An exposed β-strand edge beside a helix poses a mixed chemical problem: a binder must satisfy backbone hydrogen-bonding groups while accommodating both hydrophobic and charged side chains. The target here, an ABM domain-containing protein from Bacteroidota, presented such a site to a 66-residue minibinder. All structures and binding outcomes were computed, and nothing was measured.

Target sequence: MSIYLTVVVKAKPEHQQEIKTLLYSLPELSKKEEACIEYDVHQSIDDENTFILNEKWESVDGLDLHNDQSYSKEFFASFDKLQEQPIIYRSK

Starting binder: SFVEEAMKHLDPNKRYRVIGERLIDVGEGYVLQVDVYEIDENGDPVDDIEVSAFLLIPKAEWDAAQ

Predicted structure:
């Protein structure tokens, strides 16, 4: 059963460019994964520190494999550069 | 507990049920992923949305808690 993800990432202003670069590198890498159906990153018009990720995965198992990838772990390791840790909404 | 700390990032006016948790090794520490869904006053799910809350745990803090 496919899973939809909505993620809001709020970078600290002093880290915005680094976080933007990292987030915008994720779609190309993630789309190579067999389970990845959609992966899009957008920057908020009203708050340049805020990014919205919209993802779709074939299964929970596929998403779990994605979260073990080196580029996913690099994102997780960057959480101290965010204003708050992200909340991920997973829907069907 | 780390689960409780991770869940503090969720909306404090809502109730949640834990589905599962997962520890991700990020090199100099860990990220705890806690998957939940919102429940009403009767313990029933309010919608089909699951939520993942995360907690970054520095290596020293993890080691001290073992």
């Amino acid at each position: 059963m496919s899973i939809y993800l909505t993620v809001v990432v709020k970078a600290k202003p002093e880290h915005q460019q680094e976080i933007k670069t990292l987030l915008y590198s994720l779609p190309e890498l993630s789309k190579k994964e067999e389970a990845c159906i959609e992966y899009d990153v957008h920057q908020s018009i009203d708050d340049e520190n805020t990014f919205i990720l919209n993802e779709k995965w074939e299964s929970v198992d596929g998403l779990d494999l994605h979260n073990d990838q080196s580029y996913s772990k690099e994102f997780f390791a960057s959480f101290d550069k965010l204003q708050e840790q992200p909340i991920i909404y997973r829907s069907k | 507990s780390f689960v409780e700390e991770a869940m503090k990032h969720l909306d404090p006016n809502k109730r949640y049920r834990v589905i599962g948790e997962r520890l991700i090794d990020v090199g100099e520490g860990y990220v705890l992923q806690v998957d939940v869904y919102e429940i009403d006053e009767n313990g029933d799910p309010v919608d089909d949305i699951e939520v993942s809350a995360f907690l970054l745990i520095p290596k020293a803090e993890w080691d001290a808690a073992q």

The binder's third strand paired with the target strand at Ile88 and Arg90, while its sheet covered the target helix around Phe76. Below, residues numbered 60 or higher belong to the target, and the others to the binder. Each mutant was made from the incumbent, the best design so far.

## Mutant 1

V51W+F54L+L55T altered the pairing strand, where Val51 touched target Tyr89, Phe54 lay against Phe76, Phe79 and Ile88, and the Leu55 backbone hydrogen-bonded to Gln85. By the model, the mutant was less likely to bind. No reliable complex emerged, and the three effects could not be separated.

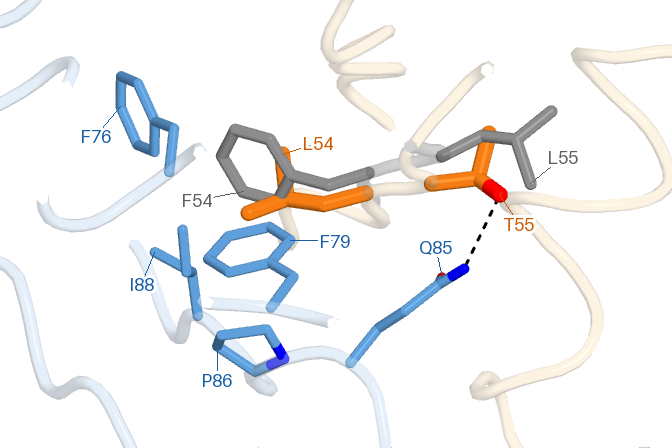
F54L and L55T, with old side chains in gray, new ones in orange, and target Phe76, Phe79, Gln85 and Ile88 in blue. These views use one predicted model apiece and draw its polar contacts as dashes; the description keeps to bonds found in a majority of the models.

## Mutant 2

S52W enlarged a serine whose backbone paired with target Ile88. The predicted likelihood of binding hardly moved, and the incumbent stayed. Trp52 kept the pairing and reached Leu63, Asn67, Ile88 and Arg90, but losses elsewhere, including hydrogen bonds to Asp64 and Gln85, may have offset this packing.

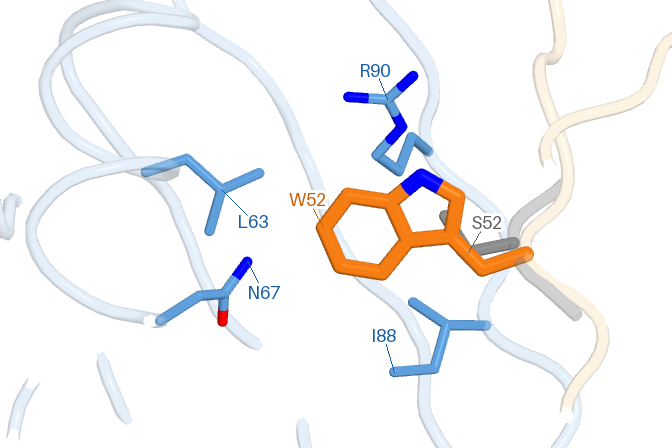
S52W beside target Leu63, Asn67, Ile88 and Arg90.

## Mutant 3

V31Y+S52L+F54M replaced Val31, which rested on target Phe76, along with the strand-pairing Ser52 and the helix-facing Phe54. The model judged binding less likely and could not place the binder with confidence. Reshaping two neighbors of Phe76 at once may have spoiled the fit.

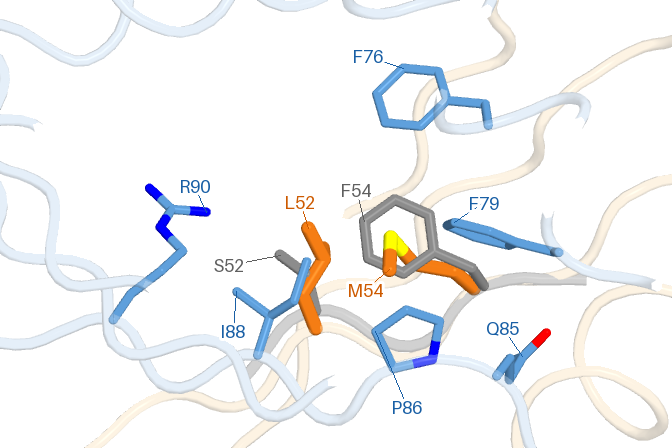
F54M and S52L with target Phe76, Phe79, Ile88 and Arg90.

## Mutant 4

G29Y added a side chain at a second-strand glycine that had no stable target contact. This mutant was far more likely to bind, by the model, and became the incumbent. Tyr29 lay against target Asp80, hydrogen-bonding to it and to the backbones of Ala77 and Asp80. Its ring probably bridged a gap, carrying a hydroxyl to the helix end, where backbone groups often lack partners.

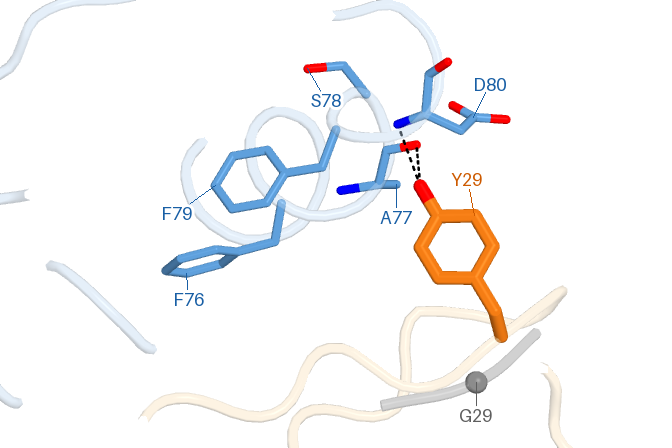
G29Y near target Ala77, Phe79 and Asp80.

## Mutant 5

E50A shortened a glutamate that met target Arg90 through backbone pairing, packing and a salt bridge. Binding became far less likely in the model, with no dependable placement. Alanine can still pair through its backbone, so the missing charge and side-chain contact were the likely cause.

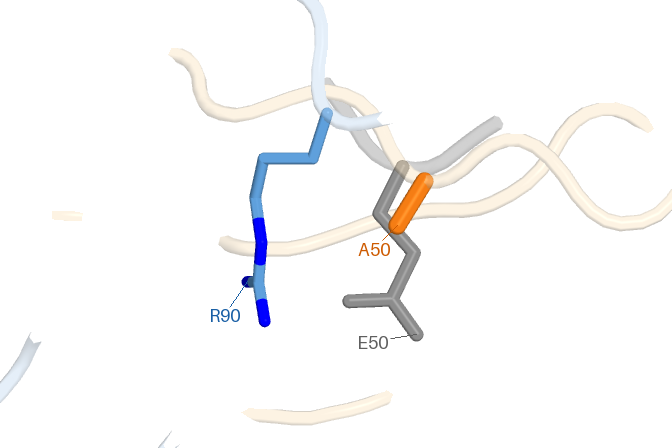
E50A opposite target Arg90.

## Mutant 6

I24F+E50W+S52M changed Ile24, which touched target Phe76, and two polar partners of Arg90, Glu50 and Ser52. The model rated the combination far less likely to bind. Phe24 additionally reached Asn67, Trp50 touched Val60 and Arg90, and Met52 covered Ile88 and Arg90. The extra packing apparently could not replace the Glu50 salt bridge, although no change was isolated.

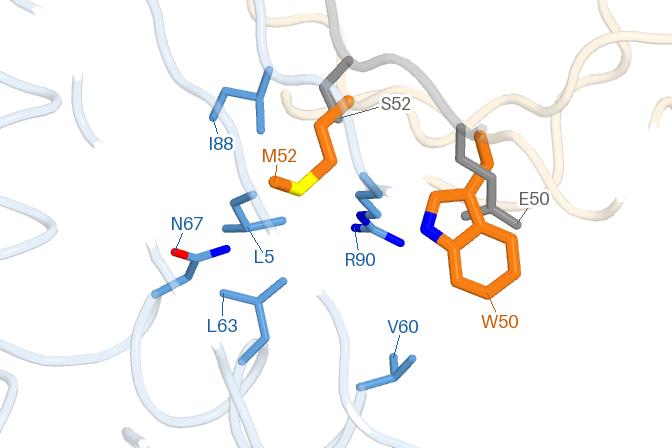
S52M and E50W among target Val60, Asn67, Ile88 and Arg90.

## Mutant 7

V51Y put an aromatic ring in place of the valine against target Tyr89. The computed likelihood of binding fell sharply. Tyr51 touched both Ile87 and Tyr89, but binder Ile49 lost its hold on Tyr89, and contacts with Phe79 and Asp80 also disappeared. The larger ring may have shifted the whole sheet.

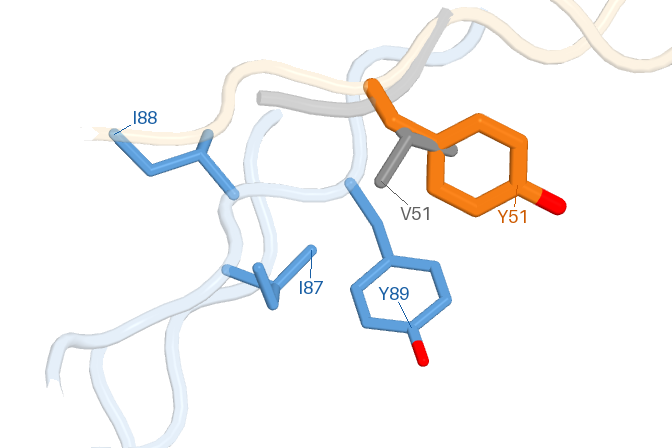
V51Y alongside target Ile87, Ile88 and Tyr89.

## Mutant 8

I24A+Y29I+L56F replaced Ile24 on target Phe76, Tyr29 at the helix end, and Leu56 against Phe79, Asp80 and Gln85. By the model, binding was far less likely, and the complex was uncertain. Isoleucine cannot reproduce tyrosine's side-chain hydrogen bonds, which plausibly contributed alongside the altered packing.

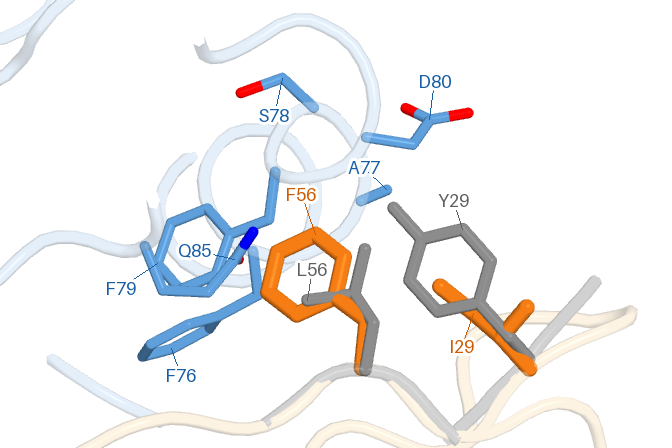
L56F and Y29I, laid onto the earlier design's pose, with target Ala77, Phe79, Asp80 and Gln85.

## Mutant 9

Y29R+V36S+A53S exchanged the tyrosine bonded to target Ala77 and Asp80, plus two residues without persistent contacts. The mutant was predicted to be less likely to bind. Arg29 kept a hydrogen bond to the Ala77 backbone and formed a salt bridge with Asp80, while Ser53 grazed Pro86. A flexible arginine may have anchored less well than a ring, or the serines may have weakened the sheet.

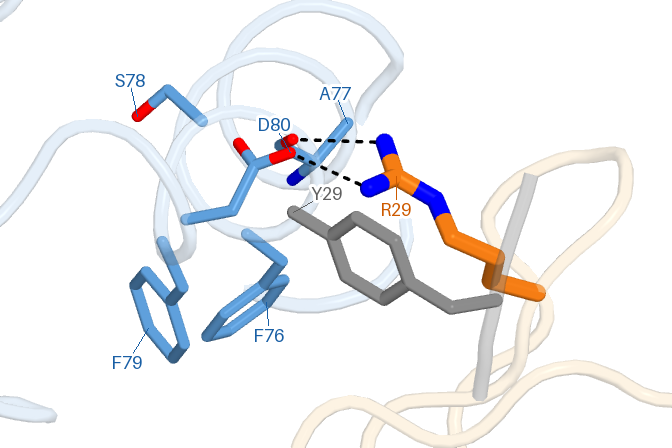
Y29R near target Ala77, Phe79 and Asp80.

## Mutant 10

V26W enlarged a first-strand valine seated on target Phe76 and Ala77. The model found this mutant far less likely to bind and gave it no trustworthy position. The space against the helix was probably too shallow for an indole.

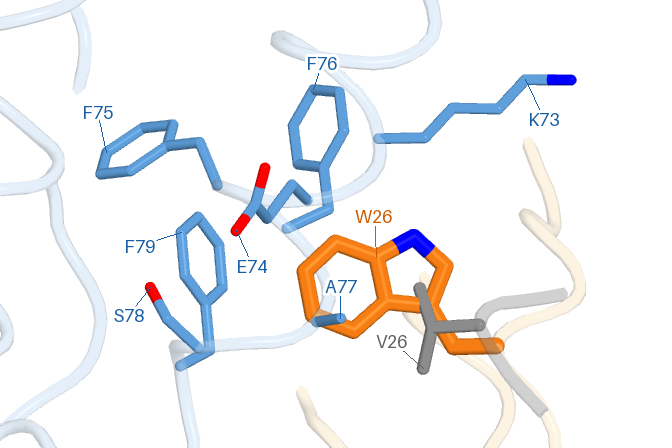
V26W, superimposed on the earlier design's pose, with target Lys73, Phe76 and Ala77.

## Mutant 11

V51W, this time alone, replaced the valine touching target Tyr89. Binding was far less likely by the model, and no well-defined complex formed. Together with V51Y, this suggested that the position had little room for large aromatic side chains.

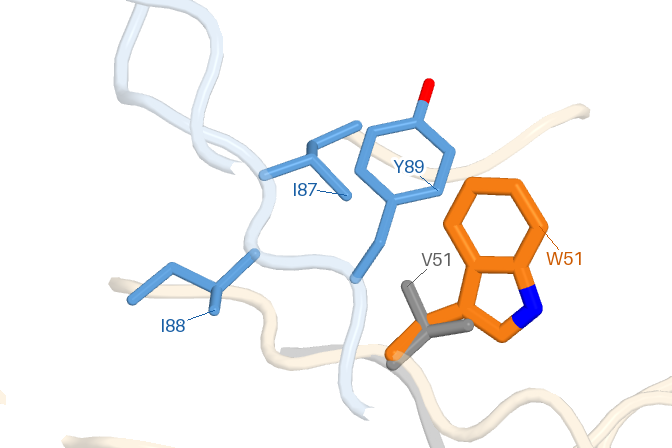
V51W alongside target Ile87, Ile88 and Tyr89.

## Mutant 12

H9N+V36T+S52I changed His9, which brushed target Gln85 and Ile87, Val36, which had no lasting contact, and Ser52, which hydrogen-bonded to Ile88 and Arg90. The model rated it more likely to bind, and all three changes were carried forward. Ile52 retained the backbone pairing and packed against Ile88 and Arg90, whereas Asn9 and Thr36 added no contacts. Isoleucine and threonine are β-branched and favor strands, so packing and sheet stability could both have helped, but neither was tested alone.

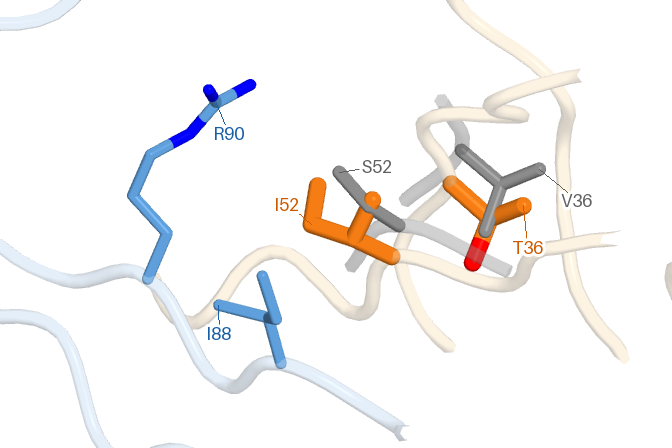
S52I and V36T with target Ile88 and Arg90.

## Mutant 13

R22K swapped one cation for another where arginine only skimmed target Asp64, Asn67 and Asp68. Binding was about as likely as before in the model, so arginine stayed. Lys22 formed a salt bridge with Asp64, perhaps too exposed to water to add much.

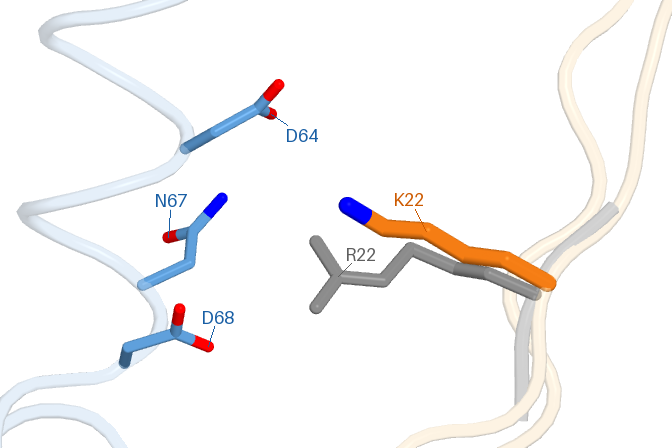
R22K facing target Asp64, Asn67 and Asp68.

## Mutant 14

N9L+I49A+F54I altered the peripheral Asn9, Ile49 on target Tyr89, and Phe54, then surrounded by Phe76, Phe79, Gln85, Pro86 and Ile88. The predicted chance of binding dropped steeply. Trimming two packing residues may have loosened the interface, but no reliable structure was available to show it.

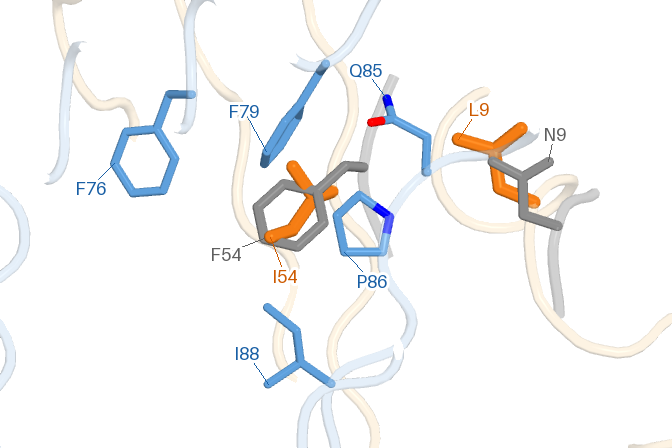
F54I and N9L with target Phe76, Phe79, Gln85, Pro86 and Ile88.

## Mutant 15

F54Q put a polar amide in place of the ring lodged between the target's helix and strand. By the model, the mutant was more likely to bind, and it became the incumbent. Gln54 still touched Phe79 and Ile88 and added a hydrogen bond to the Pro86 backbone. Elsewhere, the backbone of binder Asp25 bonded to Lys73. Satisfying a backbone group near the strand edge apparently outweighed the lost aromatic packing.

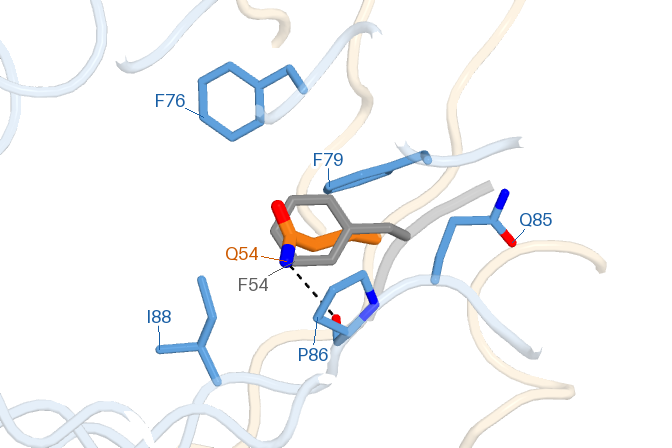
F54Q among target Phe76, Phe79, Pro86 and Ile88.

## Mutant 16

N9L+I24M+V31M replaced Asn9, loosely near target Gln85 and Ile87, Ile24 on Asn67 and Phe76, and Val31 on Phe76. The model made this mutant far less likely to bind. Leu9 packed against Gln85 and Met31 reached Phe79, but Met24 left Phe76, Gln54 left Phe79, and the Asp25 hydrogen bond vanished. Flexible methionines may have supported the helix less well than the β-branched residues they replaced.

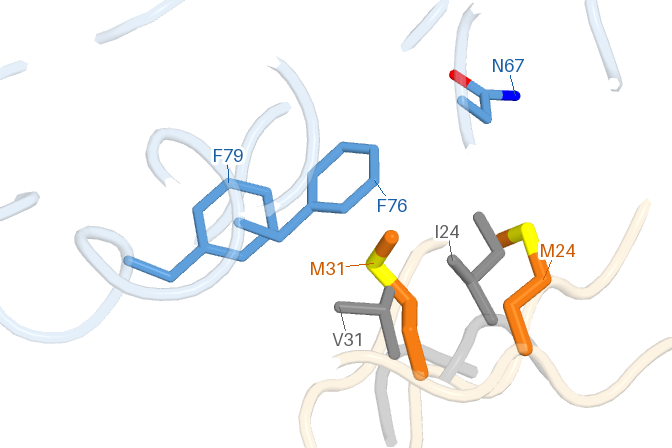
V31M and I24M against target Asn67, Phe76 and Phe79.

## Mutant 17

V26L lengthened the valine contacting target Lys73, Phe76 and Ala77. The modelled likelihood of binding was essentially unchanged, and valine was retained. Leu26 touched Lys73 and Phe76 but not Ala77, suggesting that modest growth was tolerated without benefit.

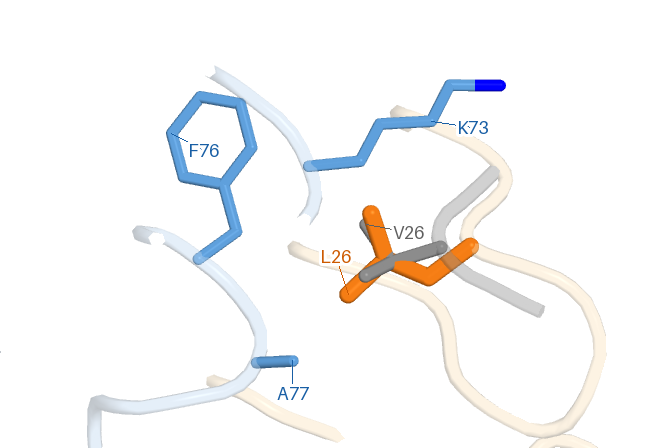
V26L beside target Lys73, Phe76 and Ala77.

## The final design and the target's preferences

The best design was mutant 15, which carried H9N+G29Y+V36T+S52I+F54Q. By the model, it was far more likely to bind than the starting binder, and its interface was predicted with confidence.

Final binder: SFVEEAMKNLDPNKRYRVIGERLIDVGEYYVLQVDTYEIDENGDPVDDIEVIAQLLIPKAEWDAAQ

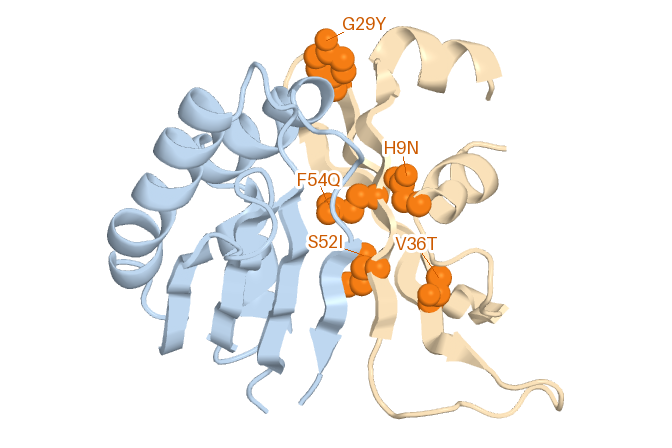
The whole final complex, with the target in pale blue, the binder in pale orange, and side chains that differ from the start as orange spheres.

Along the target strand, the predictions favored backbone pairing from binder positions 50 and 52, with Glu50 and Asp35 supplying negative charge to Arg90. Compact Val51 and Ile49 suited Tyr89, and Ile52 added packing as part of a successful combination. Position 54 favored glutamine, which could both pack and hydrogen-bond to the Pro86 backbone.

Against the target helix, the predictions favored modest aliphatic side chains at binder positions 24, 26 and 31 around Phe76, with Leu56 on Phe79. Tyrosine at position 29 gave the largest predicted gain, probably by reaching the helix end, although its contacts were not among those seen in the final complex. The predictions argued against removing the acid at position 50 or placing large aromatics at 26 or 51, and added contacts alone did not reliably make binding more likely.